The target was D-alanyl-D-alanine dipeptidase from Dethiosulfatarculus sandiegensis.

Target sequence: MRENGEKLVPASLIPEKILARPEYFLQGLAHSLPECLVREGVLKRLIKAANLLPKGFKLVLLDTYRPVELQKLLFDKYLEEIRQKRPGAGHEELMKLTQRFVALPRSDKGSPSPHLTGGAVDLTICDDQGMVLEMGAGFDETTFRSFTRYLEEKLENKDPLSPDQETALKNRRLLYHVMTAAGFTNLPNEWWHFNYGNQPWACRVSAKGFAPAVYGPARPDFRWA

Starting minibinder: MYTQEEWDEFMADMFGMTLEEYKAFKNDPRGKKILKVLMFDDDESGADPEDAAFIRRQRQLFR

Predicted structure:
């Protein structure tokens, strides 16, 4: 990993193309930020992705830079949900099950949690009327429906799509296309989650022989609260 | 998009299987039926009774 030192910047600098809706702050979660912050190079690539959208459509950022304290809060909340469903499970099993959907709150340079780097973005799209597109599963939903290929797998298995799922398939393909064309990689269990420059991105592009991670753990220039 | 090997590795990990175990499971006629019900149906009513408990157990890991 070769940290390049890019600053965290607000992603809302181009409001005609990119909207910020910091979902965890709107929910009132501790340690959440009232801004969607990203690395400078991530913002440039988000602008590129937004310019590939139909006229009037915008990217809508739901979560981006996430302090490690917020990552820990989300991890601990989900761990407790799993504990309630599996009351007899030991600690090691609960940790493994939780990690299937929520990354460990890691701040080490070797393998930081993806959102701590400023290189991870959770996002959707709104249309020219400002309406968020149907995606077939909600942000942060931990079901099979959230898997990036869920609707593709349904189609390939000749399982009928509902009208809403047909719409969602098109919209997921649009999001995936504009984001990957701009250099991002996707997380396979979350249709909304994309990476650039961080370890998950580097692992995926390094299978093709090209790049080390350039974003390690980040801190904003200020702390509110 | 994902290659088949990349997707199989992801799916194996999600089910707590080795890659070889998952490939054997998804290629077995009973495994194919279980996987289709688990992934795409709203409940386990489409599964044989002996498979329904497994499907319910796997689904408990989701919100």
């Amino acid at each position: 990993m070769r940290e390049n030192g890019e600053k965290l910047v607000p992603a809302s600098l181009i409001p005609e193309k990119i909207l910020a809706r910091p979902e965890y702050f709107l929910q009132g979660l501790a340690h959440s930020l009232p801004e969607c912050l990203v690395r400078e190079g991530v913002l440039k690539r988000l602008i590129k992705a937004a310019n590939l959208l139909p006229k009037g459509f915008k990217l809508v950022l739901l979560d981006t830079y996430r302090p490690v304290e917020l990552q820990k809060l989300l991890f601990d909340k989900y761990l407790e949900e799993i504990r309630q469903k599996r009351p007899g499970a030991g600690h090691e099993e609960l940790m493994k099950l939780t990690q299937r959907f929520v990354a460990l709150p890691r701040s080490d340079k070797g393998s930081p949690s993806p959102h701590l780097t400023g290189g991870a973005v959770d996002l959707t799209i709104c249309d020219d009327q400002g309406m968020v597109l149907e995606m077939g599963a909600g942000f942060d939903e931990t079901t099979f429906r959230s898997f990036t290929r869920y609707l593709e797998e349904k189609l390939e298995n000749k399982d009928p799509l509902s009208p809403d799922q047909e719409t969602a398939l098109k919209n997921r393909r649009l999001l995936y296309h504009v984001m990957t064309a701009a250099g991002f990689t996707n997380l396979p269990n979350e249709w909304w989650h994309f990476n650039y420059g961080n370890q998950p991105w580097a692992c995926r592009v390094s299978a093709k022989g090209f790049a080390p991670a350039v974003y390690g753990p980040a801190r904003p220039d200020f702390r509110w609260a | 998009m994902y290659t088949q090997e990349e997707w199989d590795e992801f799916m194996a990990d999600m089910f707590g299987m080795t890659l070889e175990e998952y490939k054997a499971f998804k290629n077995d006629p009973r495994g194919k039926k279980i996987l289709k019900v688990l992934m795409f149906d709203d409940d386990e009513s489409g599964a044989d009774p002996e498979d329904a408990a497994f499907i319910r157990r796997q689904r408990q890991l989701f919100r």

Nothing here was measured: all structures and outcomes are computational predictions.

The first mutant changed the binder's M to L at position 39 and Q to V at position 60, and predicted affinity fell. In helix 3, L39 still rested against target F144, while V60 in helix 4 gained contact with target K85 and R86. Elsewhere, binder M14 and F62 lost touch with target F101 and T142, respectively, which may have outweighed that gain.

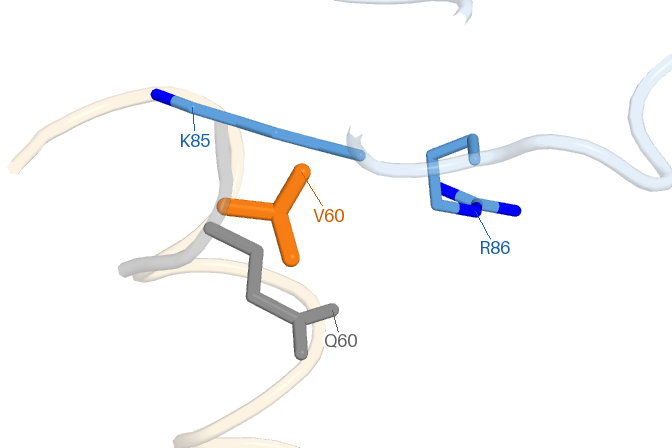
Q to V at position 60 beside target K85 and R86, with the old side chain gray, the new one orange and target residues blue. These views use one predicted model apiece and draw its polar contacts as dashes; the discussion ignores those that don't recur across predictions.

Changing Y to R at position 2 and L to Q at position 38 sent computed binding sharply down. In the starting design, Y2 in the N-terminal loop had nestled among target T148, R149, N186, P188 and R204, and L38 in helix 3 had leaned on target F144. The mutant could not be placed reliably, so its contacts were unknown.

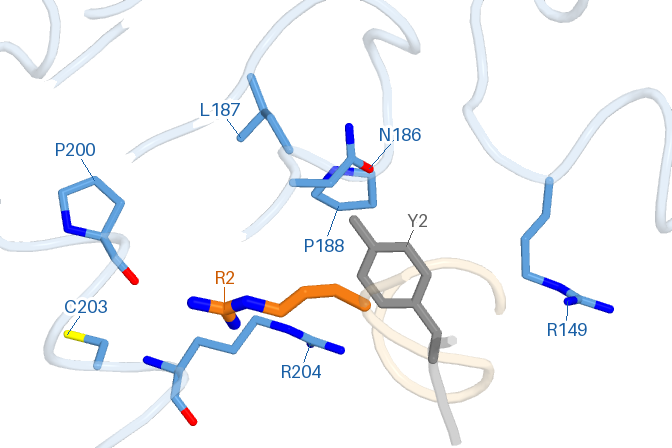
Y to R at position 2, overlaid on the earlier pose near target R149, N186, P188 and R204.

With F to Y at position 15 and F to D at position 40, the modelled interaction got much weaker. Y15 in helix 1 kept its contact with target F144. F40 in helix 3 had lain across target Y150, E153, K154, N157 and D159. Aspartate traded that broad packing for a salt bridge to K154 and probable repulsion from D159.

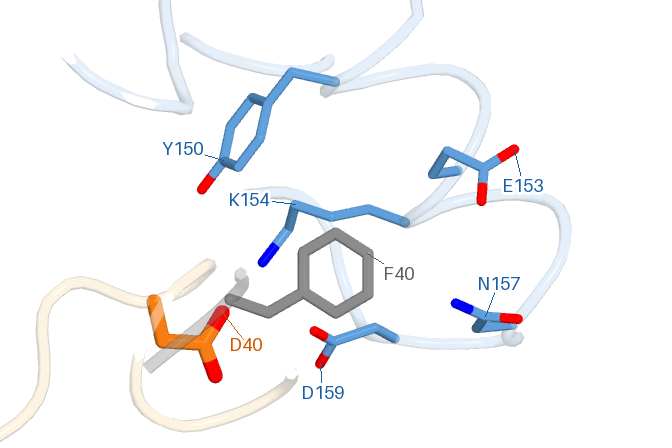
F to D at position 40, with target Y150, K154 and D159.

The pairing of D to E at position 13 and M to P at position 39 was strongly disfavored by the calculation. Binder D13 had only grazed target R100, whereas M39 had packed against target F144. No dependable pose emerged, but proline lacks a backbone amide hydrogen and may have disrupted helix 3.

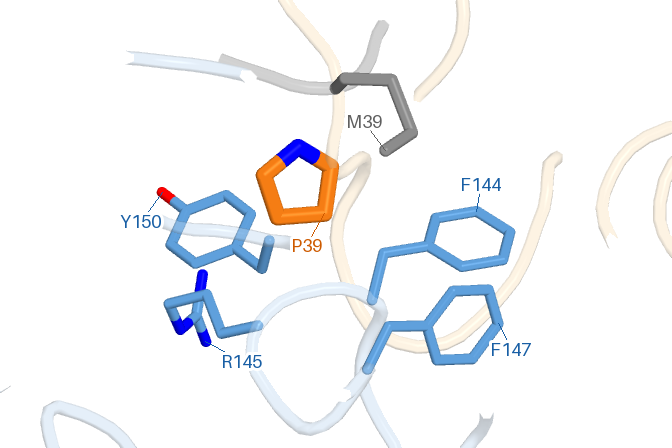
M to P at position 39, with target F144, F147 and Y150.

Next came M to T at position 39 and Q to A at position 60, for which computed binding went down. T39 still touched target F144, the A60 backbone hydrogen-bonded to target K85, and binder D41 gained a salt bridge to target R145. Short, polar threonine may have suited the aromatic surface less well than methionine.

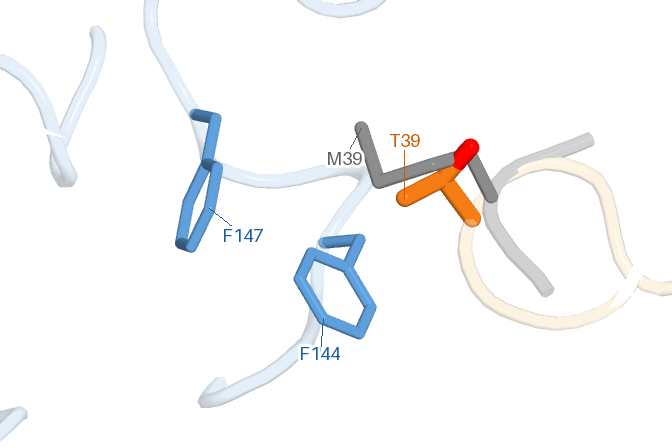
M to T at position 39, with target F144 and F147.

Substituting F to Y at position 15 and F to H at position 62 made predicted affinity fall steeply. Y15 again stayed against target F144. F62, in the C-terminal loop, had contacted target F101, T142, T143 and F144, but the smaller, more polar histidine retained only F144. Neighboring binder R63 also lost its salt bridge to target D140, suggesting a loosened tail.

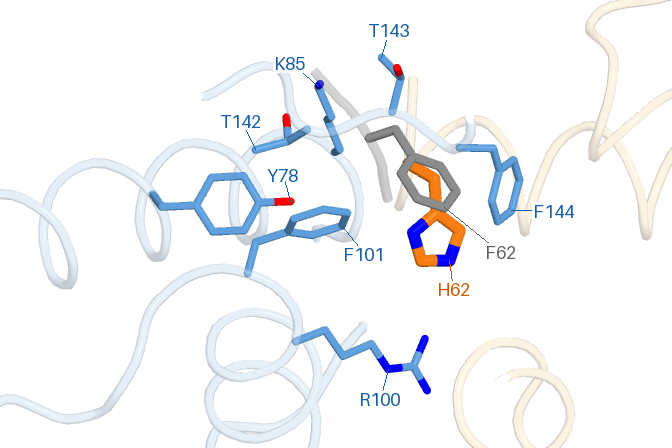
F to H at position 62, with target F101, T142, T143 and F144.

For M to Q at position 1 and Q to K at position 60, computed binding was essentially unchanged. At the binder's N-terminus, packing against target R149 and Y176 gave way to a hydrogen bond with R149. The backbone of K60 took over a bond to target K85 from binder F62. These exchanges may have balanced out, and neither substitution was kept.

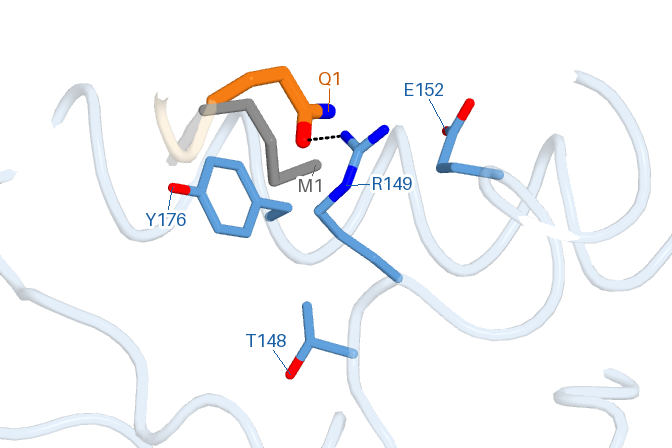
M to Q at position 1, with target R149 and Y176.

A mutant carrying Y to R at position 2 and M to L at position 14 had a far weaker modelled interaction. R2 hydrogen-bonded to the backbone of target R204 but lost the tyrosine's extensive packing, and its positive charge was plausibly unwelcome near the target's arginines. In helix 1, L14 held on to target R100 and F147 but no longer reached F101.

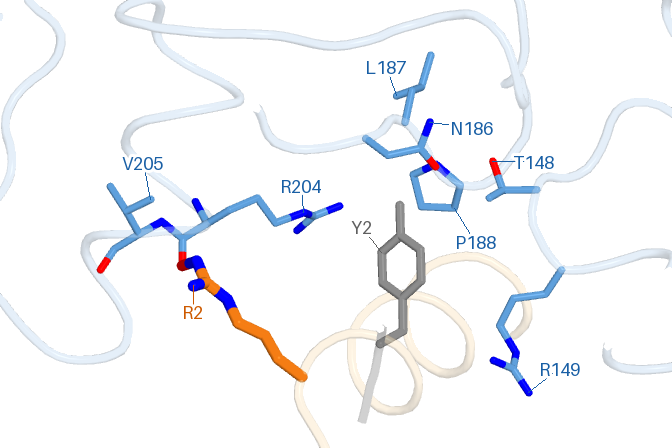
Y to R at position 2, with target R149, N186, P188 and R204.

After F to W at position 10 and F to M at position 40, predicted affinity fell sharply. F10 in helix 1 had fitted against target F147, P188 and N189, whereas the bulkier tryptophan kept only P188. M40 merely brushed target K154. Both sites seemed to suit the shape of phenylalanine, although their effects could not be separated.

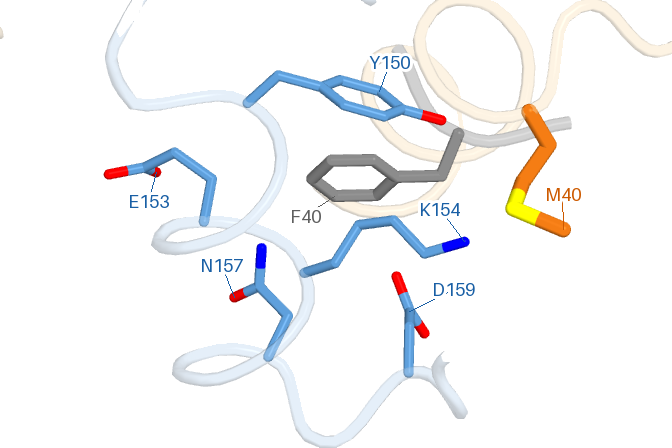
F to M at position 40, with target Y150, E153 and K154.

Combining L to I at position 38 with M to V at position 39 was disfavored by the calculation. Both residues still met target F144, and V39 added Y150, but binder F40 lost contact with target D159. Side chains branched at the beta carbon are less comfortable in helices, so this pair may have strained helix 3.

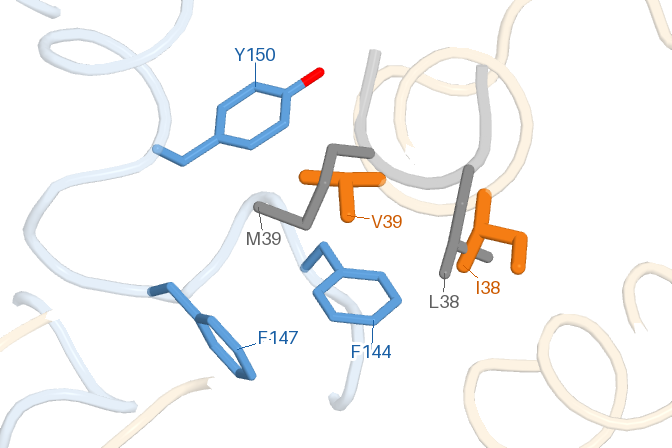
L to I at position 38 and M to V at position 39, with target F144, F147 and Y150.

When F to A at position 40 accompanied L to F at position 61, computed binding went down. F61 in helix 4 reproduced leucine's packing against target L97 and its backbone hydrogen bond to Y78. A40 scarcely reached target Y150, making removal of the large ring the likelier cause.

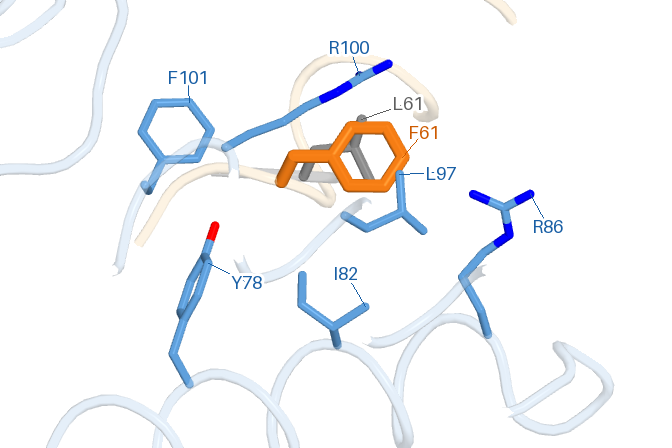
L to F at position 61, with target Y78 and L97.

The substitutions F to Y at position 10 and M to I at position 14 weakened the modelled interaction. Y10 preserved the contacts with target F147, P188 and N189, but I14 stopped packing against target R100 and F101. Leucine had also missed F101, suggesting that methionine's reach was useful here.

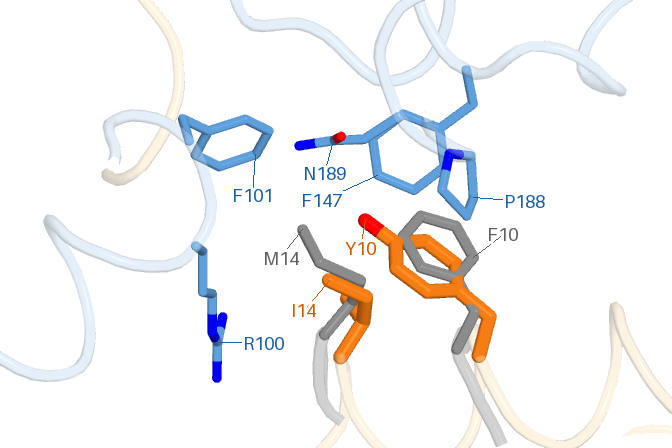
F to Y at position 10 and M to I at position 14, with target R100, F101, F147 and P188.

With Y to F at position 2 and L to V at position 61, predicted affinity stayed about level. F2 gave up the hydrogen bonds to target N186 but kept the ring's packing, and V61 maintained contact with target Y78 and L97. The ring at position 2 therefore appeared to matter more than its hydroxyl. The starting sequence remained the best design so far.

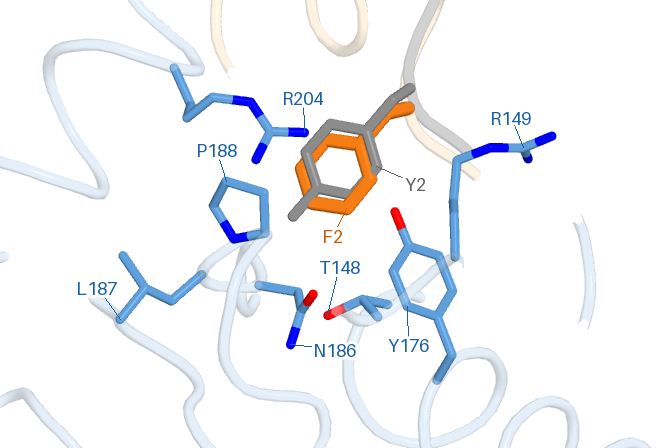
Y to F at position 2, with target R149, N186, P188 and R204.

Introducing W to A at position 7 and R to I at position 63 drove computed binding far down. W7 in helix 1 had covered target F147, R149 and P188, while the terminal R63 had formed salt bridges with target E81 and D140. The replacements offered neither a ring nor a charge, which may explain why no reliable pose was found.

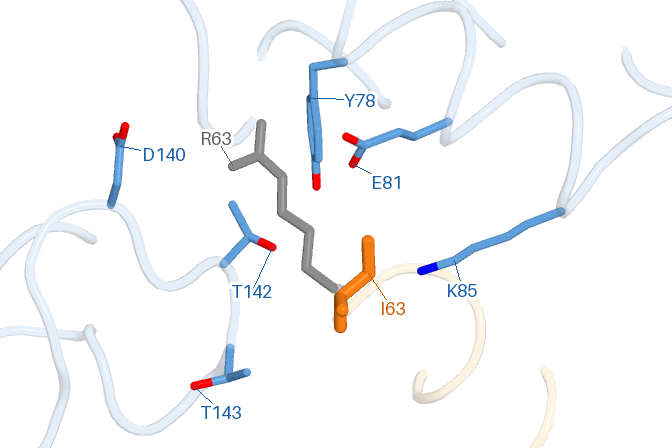
R to I at position 63, with target E81, D140 and T142.

With R to E at position 57 and F to Y at position 62, predicted affinity rose. Y62 stayed against target F101 and F144 and added a hydrogen bond to R100. E57 in helix 4 only skimmed target R86, which arginine had packed against, but it may have relieved repulsion between positive charges. Binder K36 also gained a salt bridge to target D159, while binder R63 lost its bridge to E81. Neither substitution could be credited alone, and both were carried forward as the best design so far.

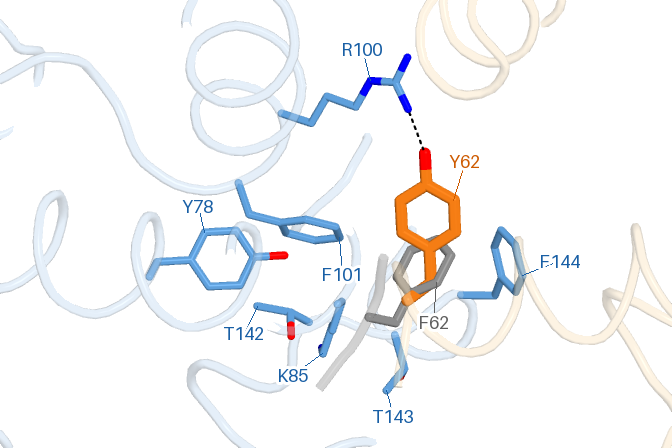
F to Y at position 62, with target R100, F101 and F144.

On that background, E to Y at position 6 and K to V at position 36 were heavily disfavored by the calculation. E6 in helix 1 had paired with target R204, and K36 in helix 3 with target D159. The mutant's placement was uncertain, but uncharged residues could not have sustained either salt bridge.

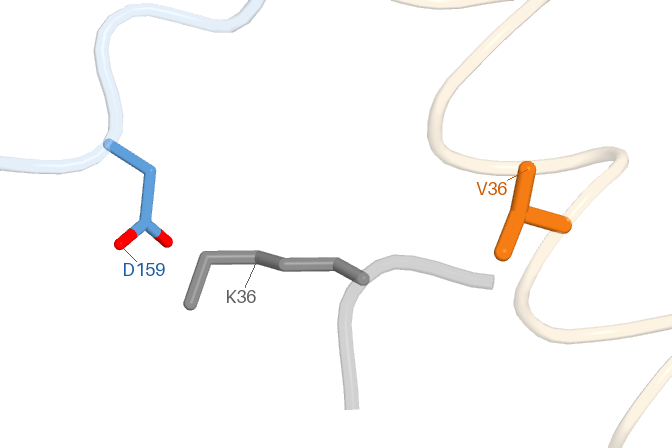
K to V at position 36, overlaid on the earlier pose near target D159.

Changing L to Y at position 38 and M to L at position 39 left the modelled interaction much weaker. Y38 touched target F144, but binder residues 15, 39 and 62 all lost their packing against it. The larger tyrosine may have crowded the others away from this shared partner.

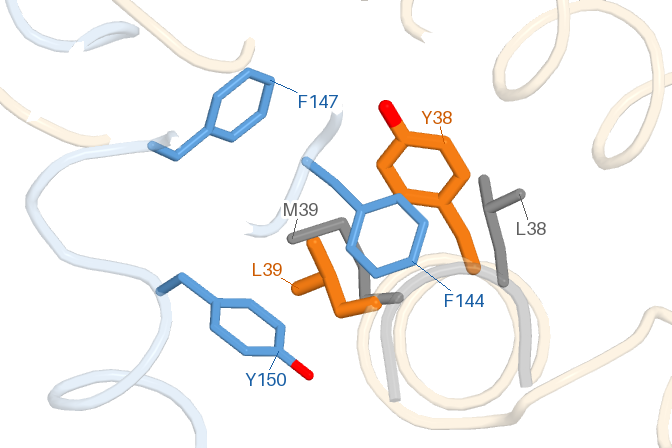
L to Y at position 38 and M to L at position 39, with target F144, F147 and Y150.

For D to S at position 13 and E to I at position 44, computed binding went up. S13 in helix 1, like the aspartate, hardly touched target R100, and loop position 44 made no persistent target contact before or after. The contacts did not explain the gain. Both substitutions were kept.

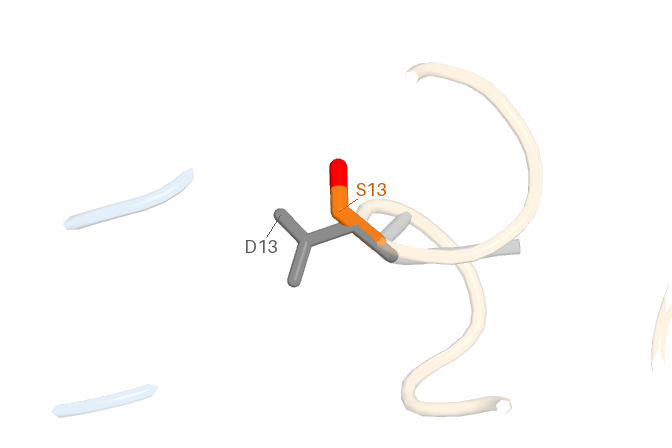
D to S at position 13, with no target residue near enough to draw.

That mutant was the best overall, with predicted affinity far above that of the start and a confidently modelled interface. It carried D to S at position 13, E to I at position 44, R to E at position 57 and F to Y at position 62.

Final minibinder: MYTQEEWDEFMASMFGMTLEEYKAFKNDPRGKKILKVLMFDDDISGADPEDAAFIREQRQLYR

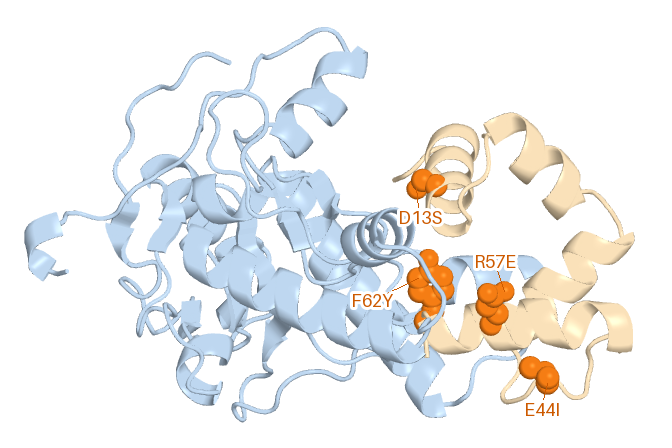
The final complex, with the target pale blue, the binder pale orange and side chains that differ from the start as orange spheres.

Against this target, the predictions favored aromatic binder residues at positions 2, 7 and 10 around target P188, with W7, F10, M11 and the long M14 covering target F147. They favored F15, L38 and M39 around target F144, and phenylalanine at position 40 across the surface from target Y150 to D159. At position 62, the preferred design used tyrosine to combine ring packing with a hydrogen bond to target R100. Complementary charges completed the final model, where binder E6, K36 and E57 formed salt bridges with target R204, D159 and R86, respectively.

Because substitutions came in pairs, the lessons for single positions remained inferences. The calculation tolerated the changes tried together at positions 1 and 60, and phenylalanine at 2 with valine at 61. It disfavored mutants that removed the rings at 2, 7 or 40, replaced M14, F15, L38 or M39, put histidine at 62, or stripped the charges from 6 and 36.